# Shaping a nanobody against ribosomal protein uL23

The starting design is a 121-residue nanobody that rests all three CDR loops and part of its framework against large ribosomal subunit protein uL23 from Thermoprotei.

Target sequence: MSVIRRFVLTEKALMLAEKENKITIIVDRSATKGVIKEQVEKLYGVKVEKVNTLITSRGEKKAIVKLAKENNAFDLLSRLGLL

Starting nanobody: QVQLVESGGGLVQAGGSLRLSCAASGFTSSNYILHWYRQAPGKEREWVAAIIISSDSTHYADSVKGRFTISRDNAKNTVYLQMNSLKPEDTAVYYCNVLLFYNGRPAEKYWGQGTQVTVSS

Folding the sequences together gives this model.
């Protein structure tokens, strides 16, 4: 079962994708960085360099996932039809 | 009412060039992303290229890098797709798509009706 609930596609999230090669997702509160990395890699066919998580003011777990340089975050979001 | 109108499609021989246009109207925001997609018969719609209007940053699918270039005329609210070195596999209906942002959040997507590009060998 996937821990990924949805993508965050705000202007700030898109700036991170373009400028820092990062995607922003909302995940289950219980999801660990290791599980998030594995699922992003498996589901989207990319390599993940780093995962940072935080809890938002609304109580959701947000993950900021940096992709390896051979992958492009903006292009991934576009290929997935999210943009 | 938002409208996207593609034009510039046609029949061209392999190795040739075409320039597609996407004229956008019916909205006042300058904060949007414009994508080009294409769909060949019997295939799923495929992302081709994008421009982020606020930064003029452009992005391309690997299959078209080096051959296609996106540009715009902000005064006319028109985005162009210059397609060079065309191949038969570029044959498809080409669509433009706009994702508008409101208060920093994605709001609505709009699709044009498409323009046919046919590349003969």
């Amino acid at each position: 079962m996937s821990v990924i609930r949805r993508f965050v596609l705000t202007e700030k999230a898109l700036m991170l994708a373009e400028k820092e090669n990062k995607i922003t997702i909302i995940v289950d509160r219980s999801a660990t960085k290791g599980v998030i990395k594995e699922q992003v890699e498996k589901l989207y066919g990319v390599k993940v360099e780093k995962v940072n998580t935080l809890i938002t003011s609304r109580g959701e777990k947000k993950a900021i996932v940096k992709l390896a340089k051979e992958n492009n975050a903006f292009d991934l979001l576009s290929r997935l039809g999210l943009l | 009412q938002v409208q996207l109108v593609e034009s510039g499609g046609g029949l061209v021989q392999a190795g040739g060039s075409l320039r597609l246009s996407c004229a956008a109207s019916g909205f006042t925001s300058s904060n949007y992303i414009l994508h080009w997609y294409r769909q060949a018969p019997g295939k799923e719609r495929e992302w081709v290229a994008a421009i982020i209007i606020s930064s003029d940053s452009t992005h391309y699918a690997d299959s078209v890098k080096g051959r296609f270039t996106i540009s715009r005329d902000n005064a006319k609210n028109t985005v162009y797709l210059q397609m060079n070195s065309l191949k038969p596999e570029d044959t498809a209906v080409y669509y433009c798509n706009v994702l508008l942002f409101y208060n920093g959040r994605p709001a609505e997507k709009y699709w044009g009706q498409g323009t046919q590009v046919t590349v003969s060998s």

Numbering runs sequentially along each chain, without an antibody scheme. Every structure and every gain or loss in binding here is computed, and none has been checked by experiment.

The binder's I33, A50, I52 and H59 gather around target F74, while I33 and F101 cover target L14. Binder H35, L99 and K109 meet target L83, P106 touches target L9, and framework W47 lies across target D75, S78 and R79. Hydrogen bonds link binder N31 and G104 to target E11, S57 and H59 to target E18, H59 to target D75, and Y37 and K109 to the backbone at the target's C-terminus.

Each round changes the template, meaning the best design so far, and is judged against it.

## Round 1: H59R and K109I

Problem: Would ordering H59R with K109I be expected to give a better binder?

Solution: No, a far worse one is predicted, and the template stays. H59 in CDR2 bonds to target E18 and D75 and rests on F74, while K109 in CDR3 bonds to the backbone of target G81 and L83. Arginine may fit the histidine's site poorly, and isoleucine's side chain cannot donate hydrogen bonds. The variant has no reliable pose, and either change could be responsible.

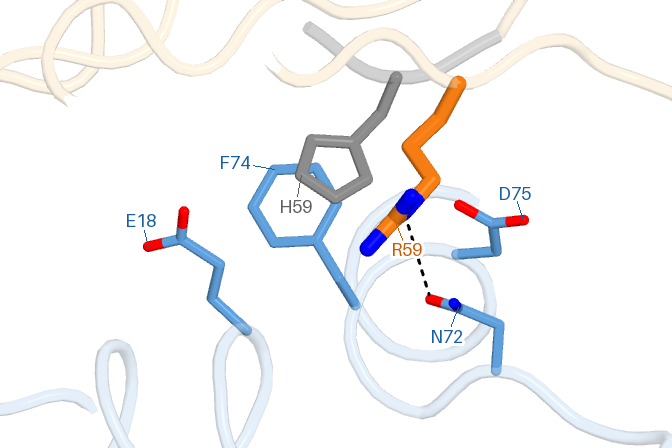
H59R near target E18, N72, F74 and D75, with the old side chain gray, the new one orange and target residues blue. The close-ups each come from a single predicted structure, whose polar contacts are dashed; a bond that most other predictions lack is treated as absent in the text.

## Round 2: S57Y and L99F

Problem: In predicted binding, is S57Y with L99F an improvement or a regression?

Solution: A large regression, so neither is kept. S57 in CDR2 hydrogen-bonds to target E18, and L99 in CDR3 leans on target L83. Two bulky rings may crowd these sites, but with no convincing placement for the variant, that remains a guess.

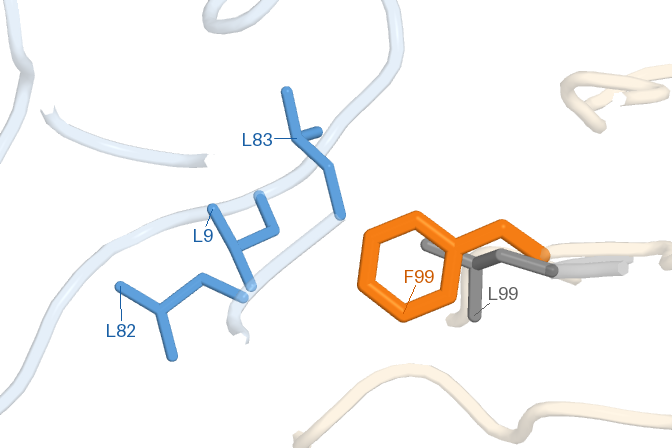
L99F beside target L9, L82 and L83.

## Round 3: N31V

Problem: Should N31V be avoided?

Solution: Not necessarily; it is predicted to be neutral, and the template keeps N31. This CDR1 asparagine hydrogen-bonds to target E11, whereas valine only touches it. That bond appears dispensable, perhaps because exposed polar groups bond almost as well to water.

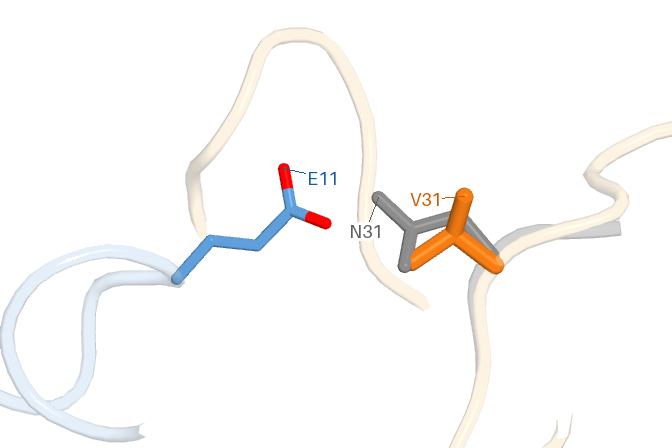
N31V next to target E11.

## Round 4: P106R

Problem: Does P106R raise, lower or preserve predicted binding?

Solution: It preserves it, and the template stands. Proline in CDR3 rests on target L9, while arginine finds no lasting partner. The backbone bond from binder G104 to target E11 also disappears. The contacts do not explain why these losses cost so little.

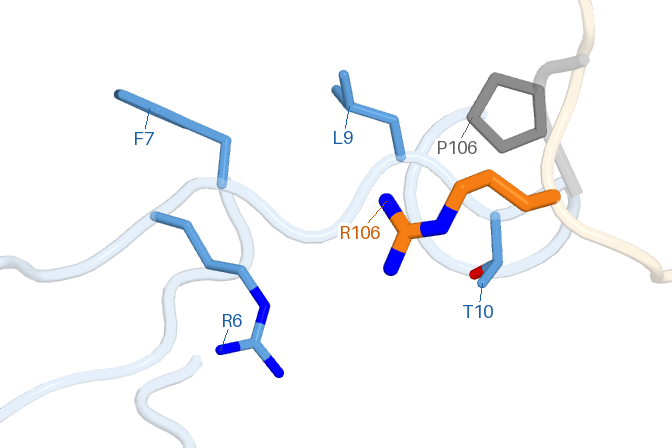
P106R near target R6, F7, L9 and T10.

## Round 5: S55T and S57R

Problem: How would S55T with S57R alter modelled engagement with the target?

Solution: They strengthen it, and both enter the template. In CDR2, S55 only grazes target E18, and T55 makes no stable contact. Position 57 trades serine's hydrogen bond to E18 for an arginine lying against it, while binder K109 stops packing against target L83. A long, positive side chain plausibly suits the glutamate, though the two changes share the credit.

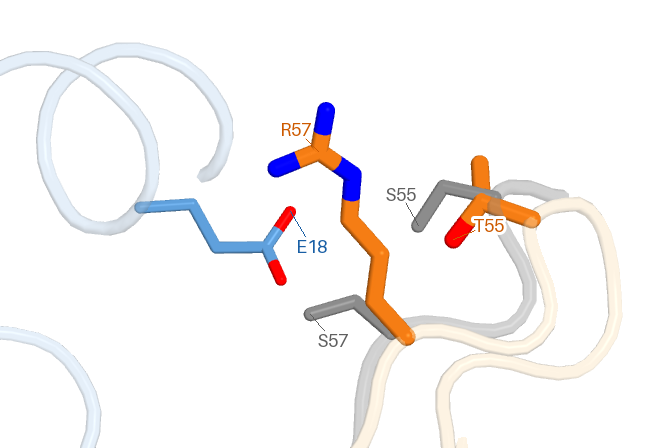
S55T and S57R around target E18.

## Round 6: I33D and F101A

Problem: Would ordering I33D with F101A be expected to improve on the template?

Solution: No, predicted binding is far worse, and both are dropped. In the template, I33 in CDR1 touches target F74, and F101 in CDR3 covers target E11 and L14. The variant cannot be placed reliably. Aspartate puts charge beside an oily surface and alanine removes a whole ring, so either could undermine the hydrophobic patch.

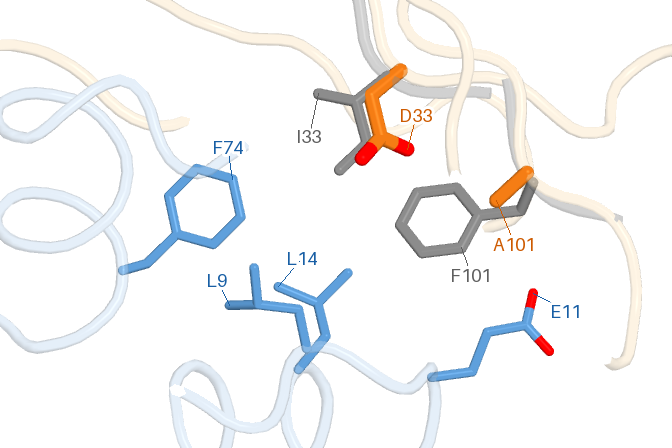
I33D and F101A overlaid on the template's pose, with target L9, E11, L14 and F74.

## Round 7: S54K

Problem: Is S54K a predicted improvement or a regression?

Solution: An improvement, and K54 joins the template. The serine in CDR2 has no consistent contact, whereas lysine reaches target E11 and forms a salt bridge. This is a single change, so the gain belongs to it, most likely because an idle position now offers a complementary charge.

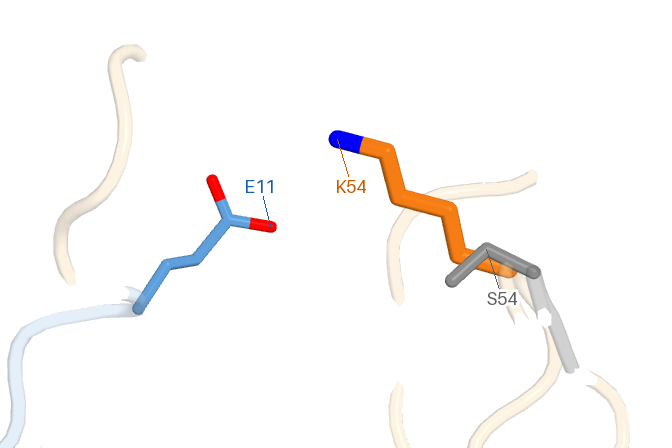
S54K with target E11.

## Round 8: R57Q and G104R

Problem: Should R57Q with G104R be avoided?

Solution: Yes, predicted binding drops, so the template holds. R57 by now forms a salt bridge with target E18, and glutamine keeps the contact without the charge. In CDR3, G104 bonds backbone to backbone with target E11, while R104 loses that bond and finds no substitute. Binder P106 also leaves target L9. New contacts with target L14 and L83 apparently fail to compensate.

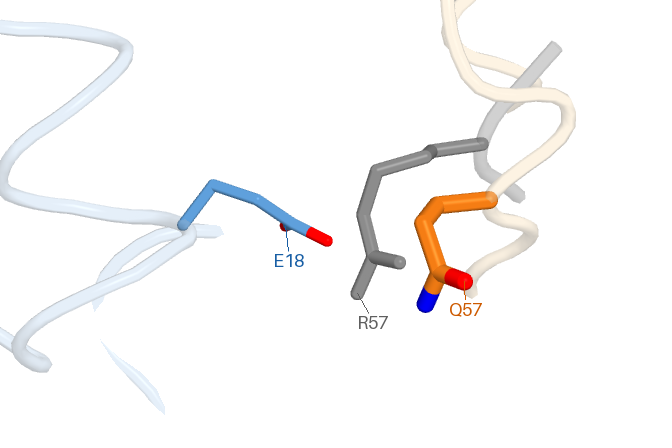
R57Q beside target E18.

## Round 9: H59I

Problem: Does H59I raise, lower or preserve computed binding?

Solution: It lowers it sharply, and H59 stays. The histidine bonds to target E18 and D75 while pressing against E18 and F74. With isoleucine, no dependable pose emerges. Since the arginine variant in round 1 also lost its pose, the site may need a compact ring that can both pack and hydrogen-bond.

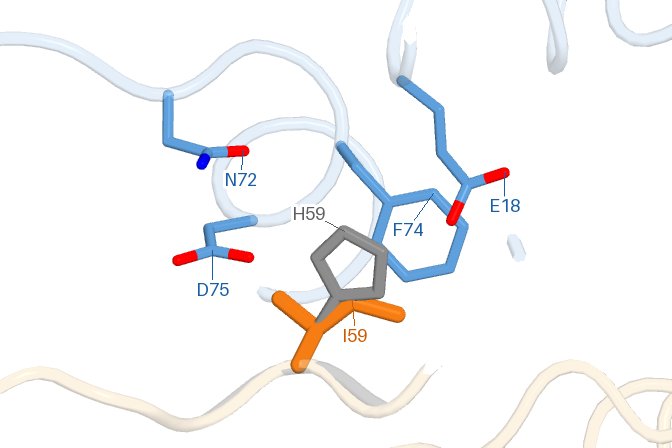
H59I overlaid on the template's pose, with target E18, N72, F74 and D75.

## Round 10: I52V and P106I

Problem: How would I52V with P106I affect predicted engagement?

Solution: They weaken it, and the pair is set aside. I52 in CDR2 touches target E18 and F74, while the shorter valine reaches only F74. I106 meets target L9, as proline does. Elsewhere, binder I33 gains target L14, and K109 loses its bond to target L83. These small shifts do not single out a cause.

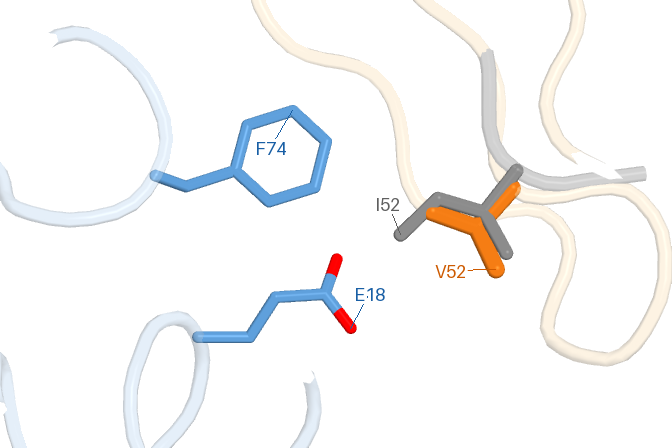
I52V near target E18 and F74.

## Round 11: S30N and I52V

Problem: Would ordering S30N with I52V be expected to yield a better binder?

Solution: No, a worse one is predicted, so the template remains. Position 30 in CDR1 stays clear of the target with either side chain, and V52 again keeps target F74 but gives up E18. Binder I33 gains target L14, but G104 and P106 lose target E11 and L9. That loosening of CDR3 may contribute.

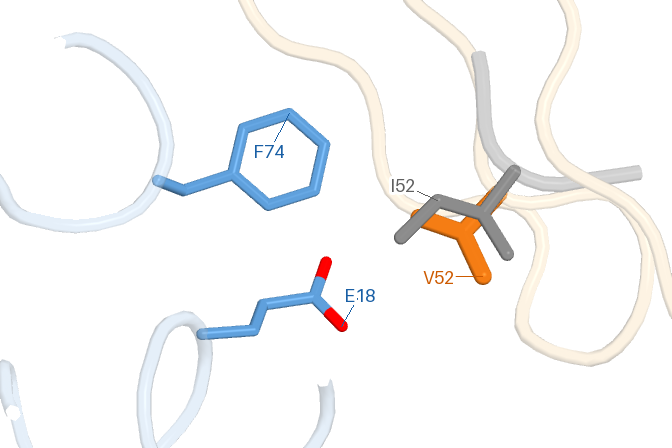
I52V alongside target E18 and F74.

## Round 12: L99V and P106I

Problem: In modelled binding, is L99V with P106I an improvement or a regression?

Solution: An improvement, and both are carried forward. V99 still touches target L83, and I106 still touches target L9. Binder K109 moves its backbone bond from target L83 to L82, and I52 leaves target E18. CDR3 may settle better against these leucines. P106I also appears in round 10's weaker variant, so it is no guarantee of a gain.

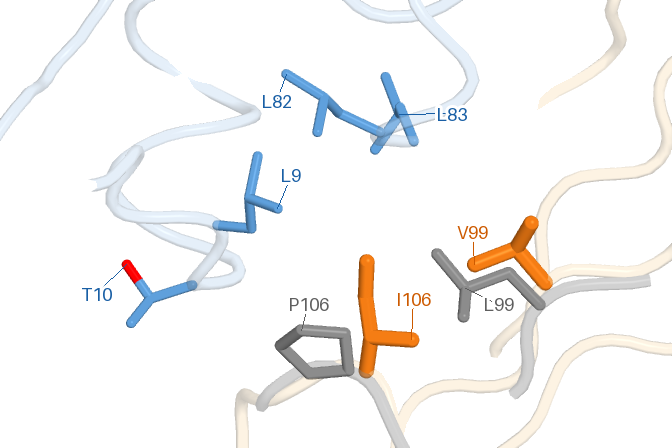
L99V and P106I with target L9, T10, L82 and L83.

## Round 13: S30N

Problem: Should S30N on its own be avoided?

Solution: Not necessarily; the prediction is neutral, and S30 stays. Neither serine nor asparagine holds a contact with the target, so swapping one small polar residue for another here seems to matter little.

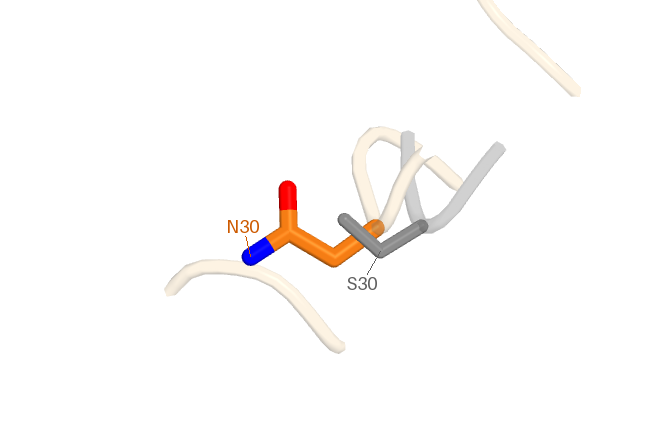
S30N, with no target residue close enough to draw.

## Round 14: I52P and V99H

Problem: Do I52P and V99H together raise, lower or preserve predicted binding?

Solution: They lower it greatly and are discarded. P52 still meets target F74, and H99 keeps target L83 while adding a bond to its backbone. Binder T55 picks up target E18, but A50 leaves target F74 and Y37 loses its backbone bond to target S78. Proline may distort CDR2, or histidine may crowd a site that suits a smaller, nonpolar residue.

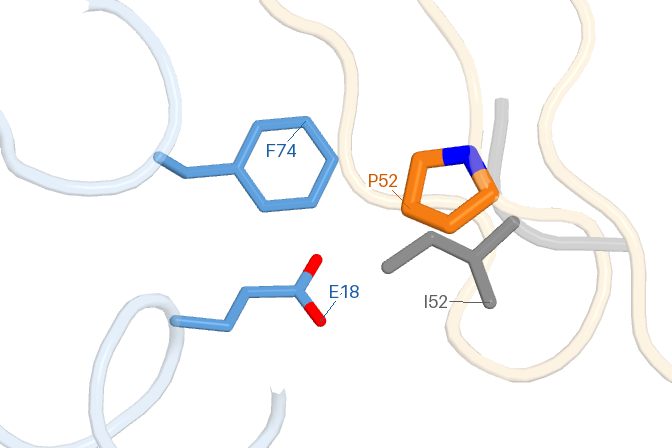
I52P near target E18 and F74.

## Round 15: R57S and V99L

Problem: How would R57S with V99L alter computed engagement?

Solution: They weaken it greatly, so R57 and V99 remain. Both changes restore starting residues. R57 lies against target E18, though near the like-charged K19, and serine replaces this with a hydrogen bond to E18. L99 touches target L83 as valine does, while binder Y37 and K109 shift their bonds from target S78 and L82 back to L83. The result supports the earlier substitutions without separating them.

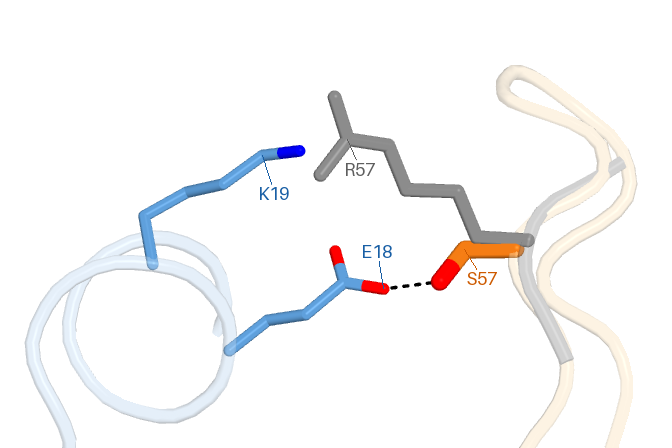
R57S beside target E18 and K19.

## Round 16: K54Y and K109D

Problem: Would ordering K54Y with K109D be expected to give a better binder?

Solution: No, a far worse one is predicted, and both lysines stay. K54 forms a salt bridge with target E11, and K109 bonds to the backbone of target G81 and L82. Neither replacement keeps a steady contact. Tyrosine lacks the positive charge, and aspartate cannot donate to backbone carbonyls and may be repelled by the target's C-terminus.

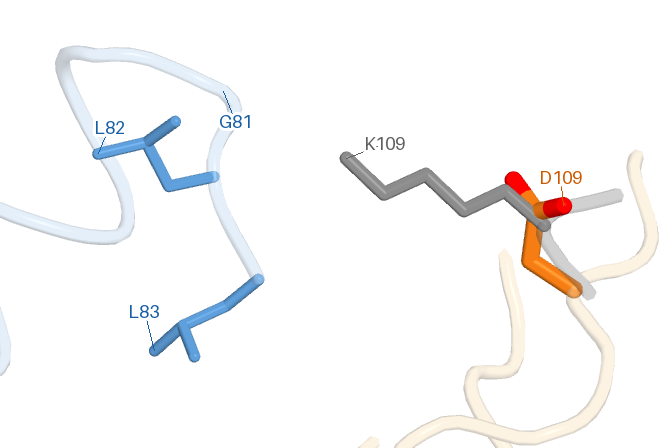
K109D near target G81, L82 and L83.

## Round 17: I52V

Problem: Is I52V alone a predicted improvement or a regression?

Solution: Neither; it performs on par, and I52 is retained. Both side chains touch target F74. Unlike in rounds 10 and 11, the template's isoleucine has no contact with target E18 to lose, which may explain the difference, although those rounds also carry second changes.

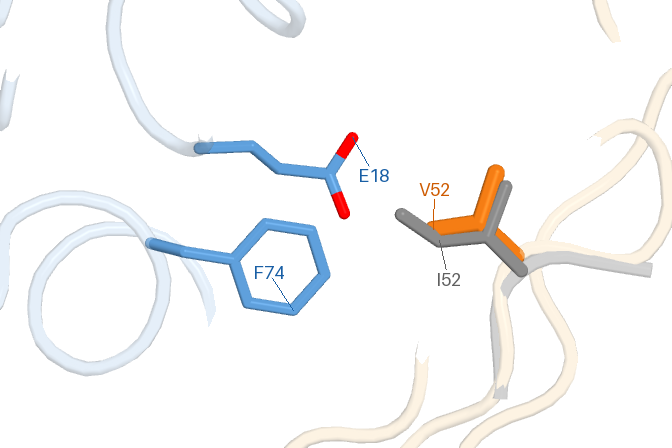
I52V with target E18 and F74.

## Round 18: N31H and Y102E

Problem: Should N31H with Y102E be avoided?

Solution: Not necessarily; the pair is computed to be neutral and is not adopted. H31 keeps asparagine's hydrogen bond to target E11, and position 102 in CDR3 has no stable contact either way. Binder K54 loses its salt bridge to target E11, and the contacts leave it unclear why this carries no evident cost.

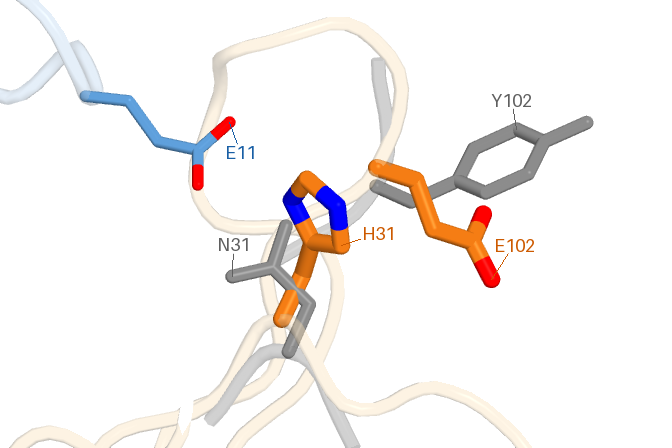
N31H and Y102E, with target E11.

## Round 19: T58L

Problem: Does T58L raise, lower or preserve predicted binding?

Solution: It preserves it, and the template keeps T58. Neither threonine nor leucine at this CDR2 position engages the target, so the added hydrophobic bulk presumably has nothing to cover. Binder I52 regains target E18 without apparent benefit.

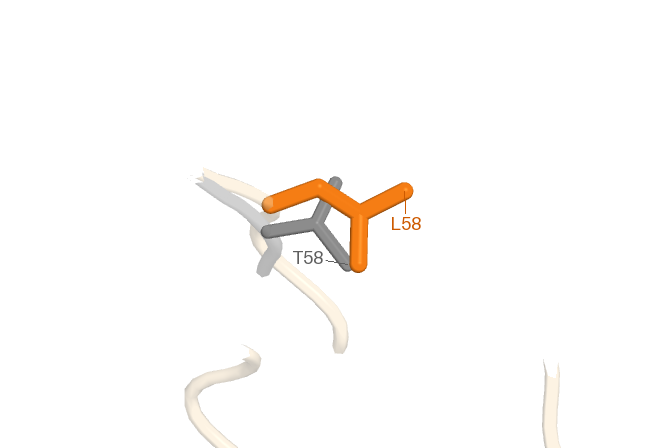
T58L, with no target residue near enough to show.

## The resulting design

The best design comes from round 12 and carries S54K, S55T, S57R, L99V and P106I. It is predicted to bind far better than the start, with a confidently modelled interface.

Final nanobody: QVQLVESGGGLVQAGGSLRLSCAASGFTSSNYILHWYRQAPGKEREWVAAIIIKTDRTHYADSVKGRFTISRDNAKNTVYLQMNSLKPEDTAVYYCNVVLFYNGRIAEKYWGQGTQVTVSS

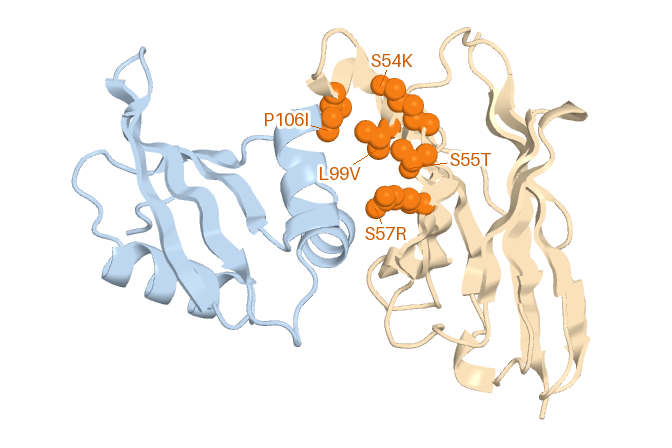
The final complex, with the target pale blue, the binder pale orange and side chains that differ from the start as orange spheres.

## What uL23 wants from a binder

The predictions favor nonpolar cover for target L14 and F74, supplied by binder I33, A50, I52 and F101, with W47 across the neighboring helical surface. At target L83 and L9, they favor the branched pair V99 and I106.

Around these patches, the favored side chains complement the target's acids and exposed backbone: K54 for target E11, R57 for target E18, and K109 for target G81 and L82. Binder H59, spanning target E18 and F74, has the clearest evidence for being left alone. G104 is worth keeping too, while positions 30, 31, 58 and 102 tolerate the changes tried on the later or unpaired designs, and 52 can accept valine.

The predictions argue against isoleucine at 59 and, on the evidence of paired changes, against charge at 33, a stripped ring at 101, proline at 52, rings at 99 and removal of the positive charges at 54, 57 and 109. An extra hydrogen bond is no assurance of a predicted gain, so judge each change by the whole interface it leaves.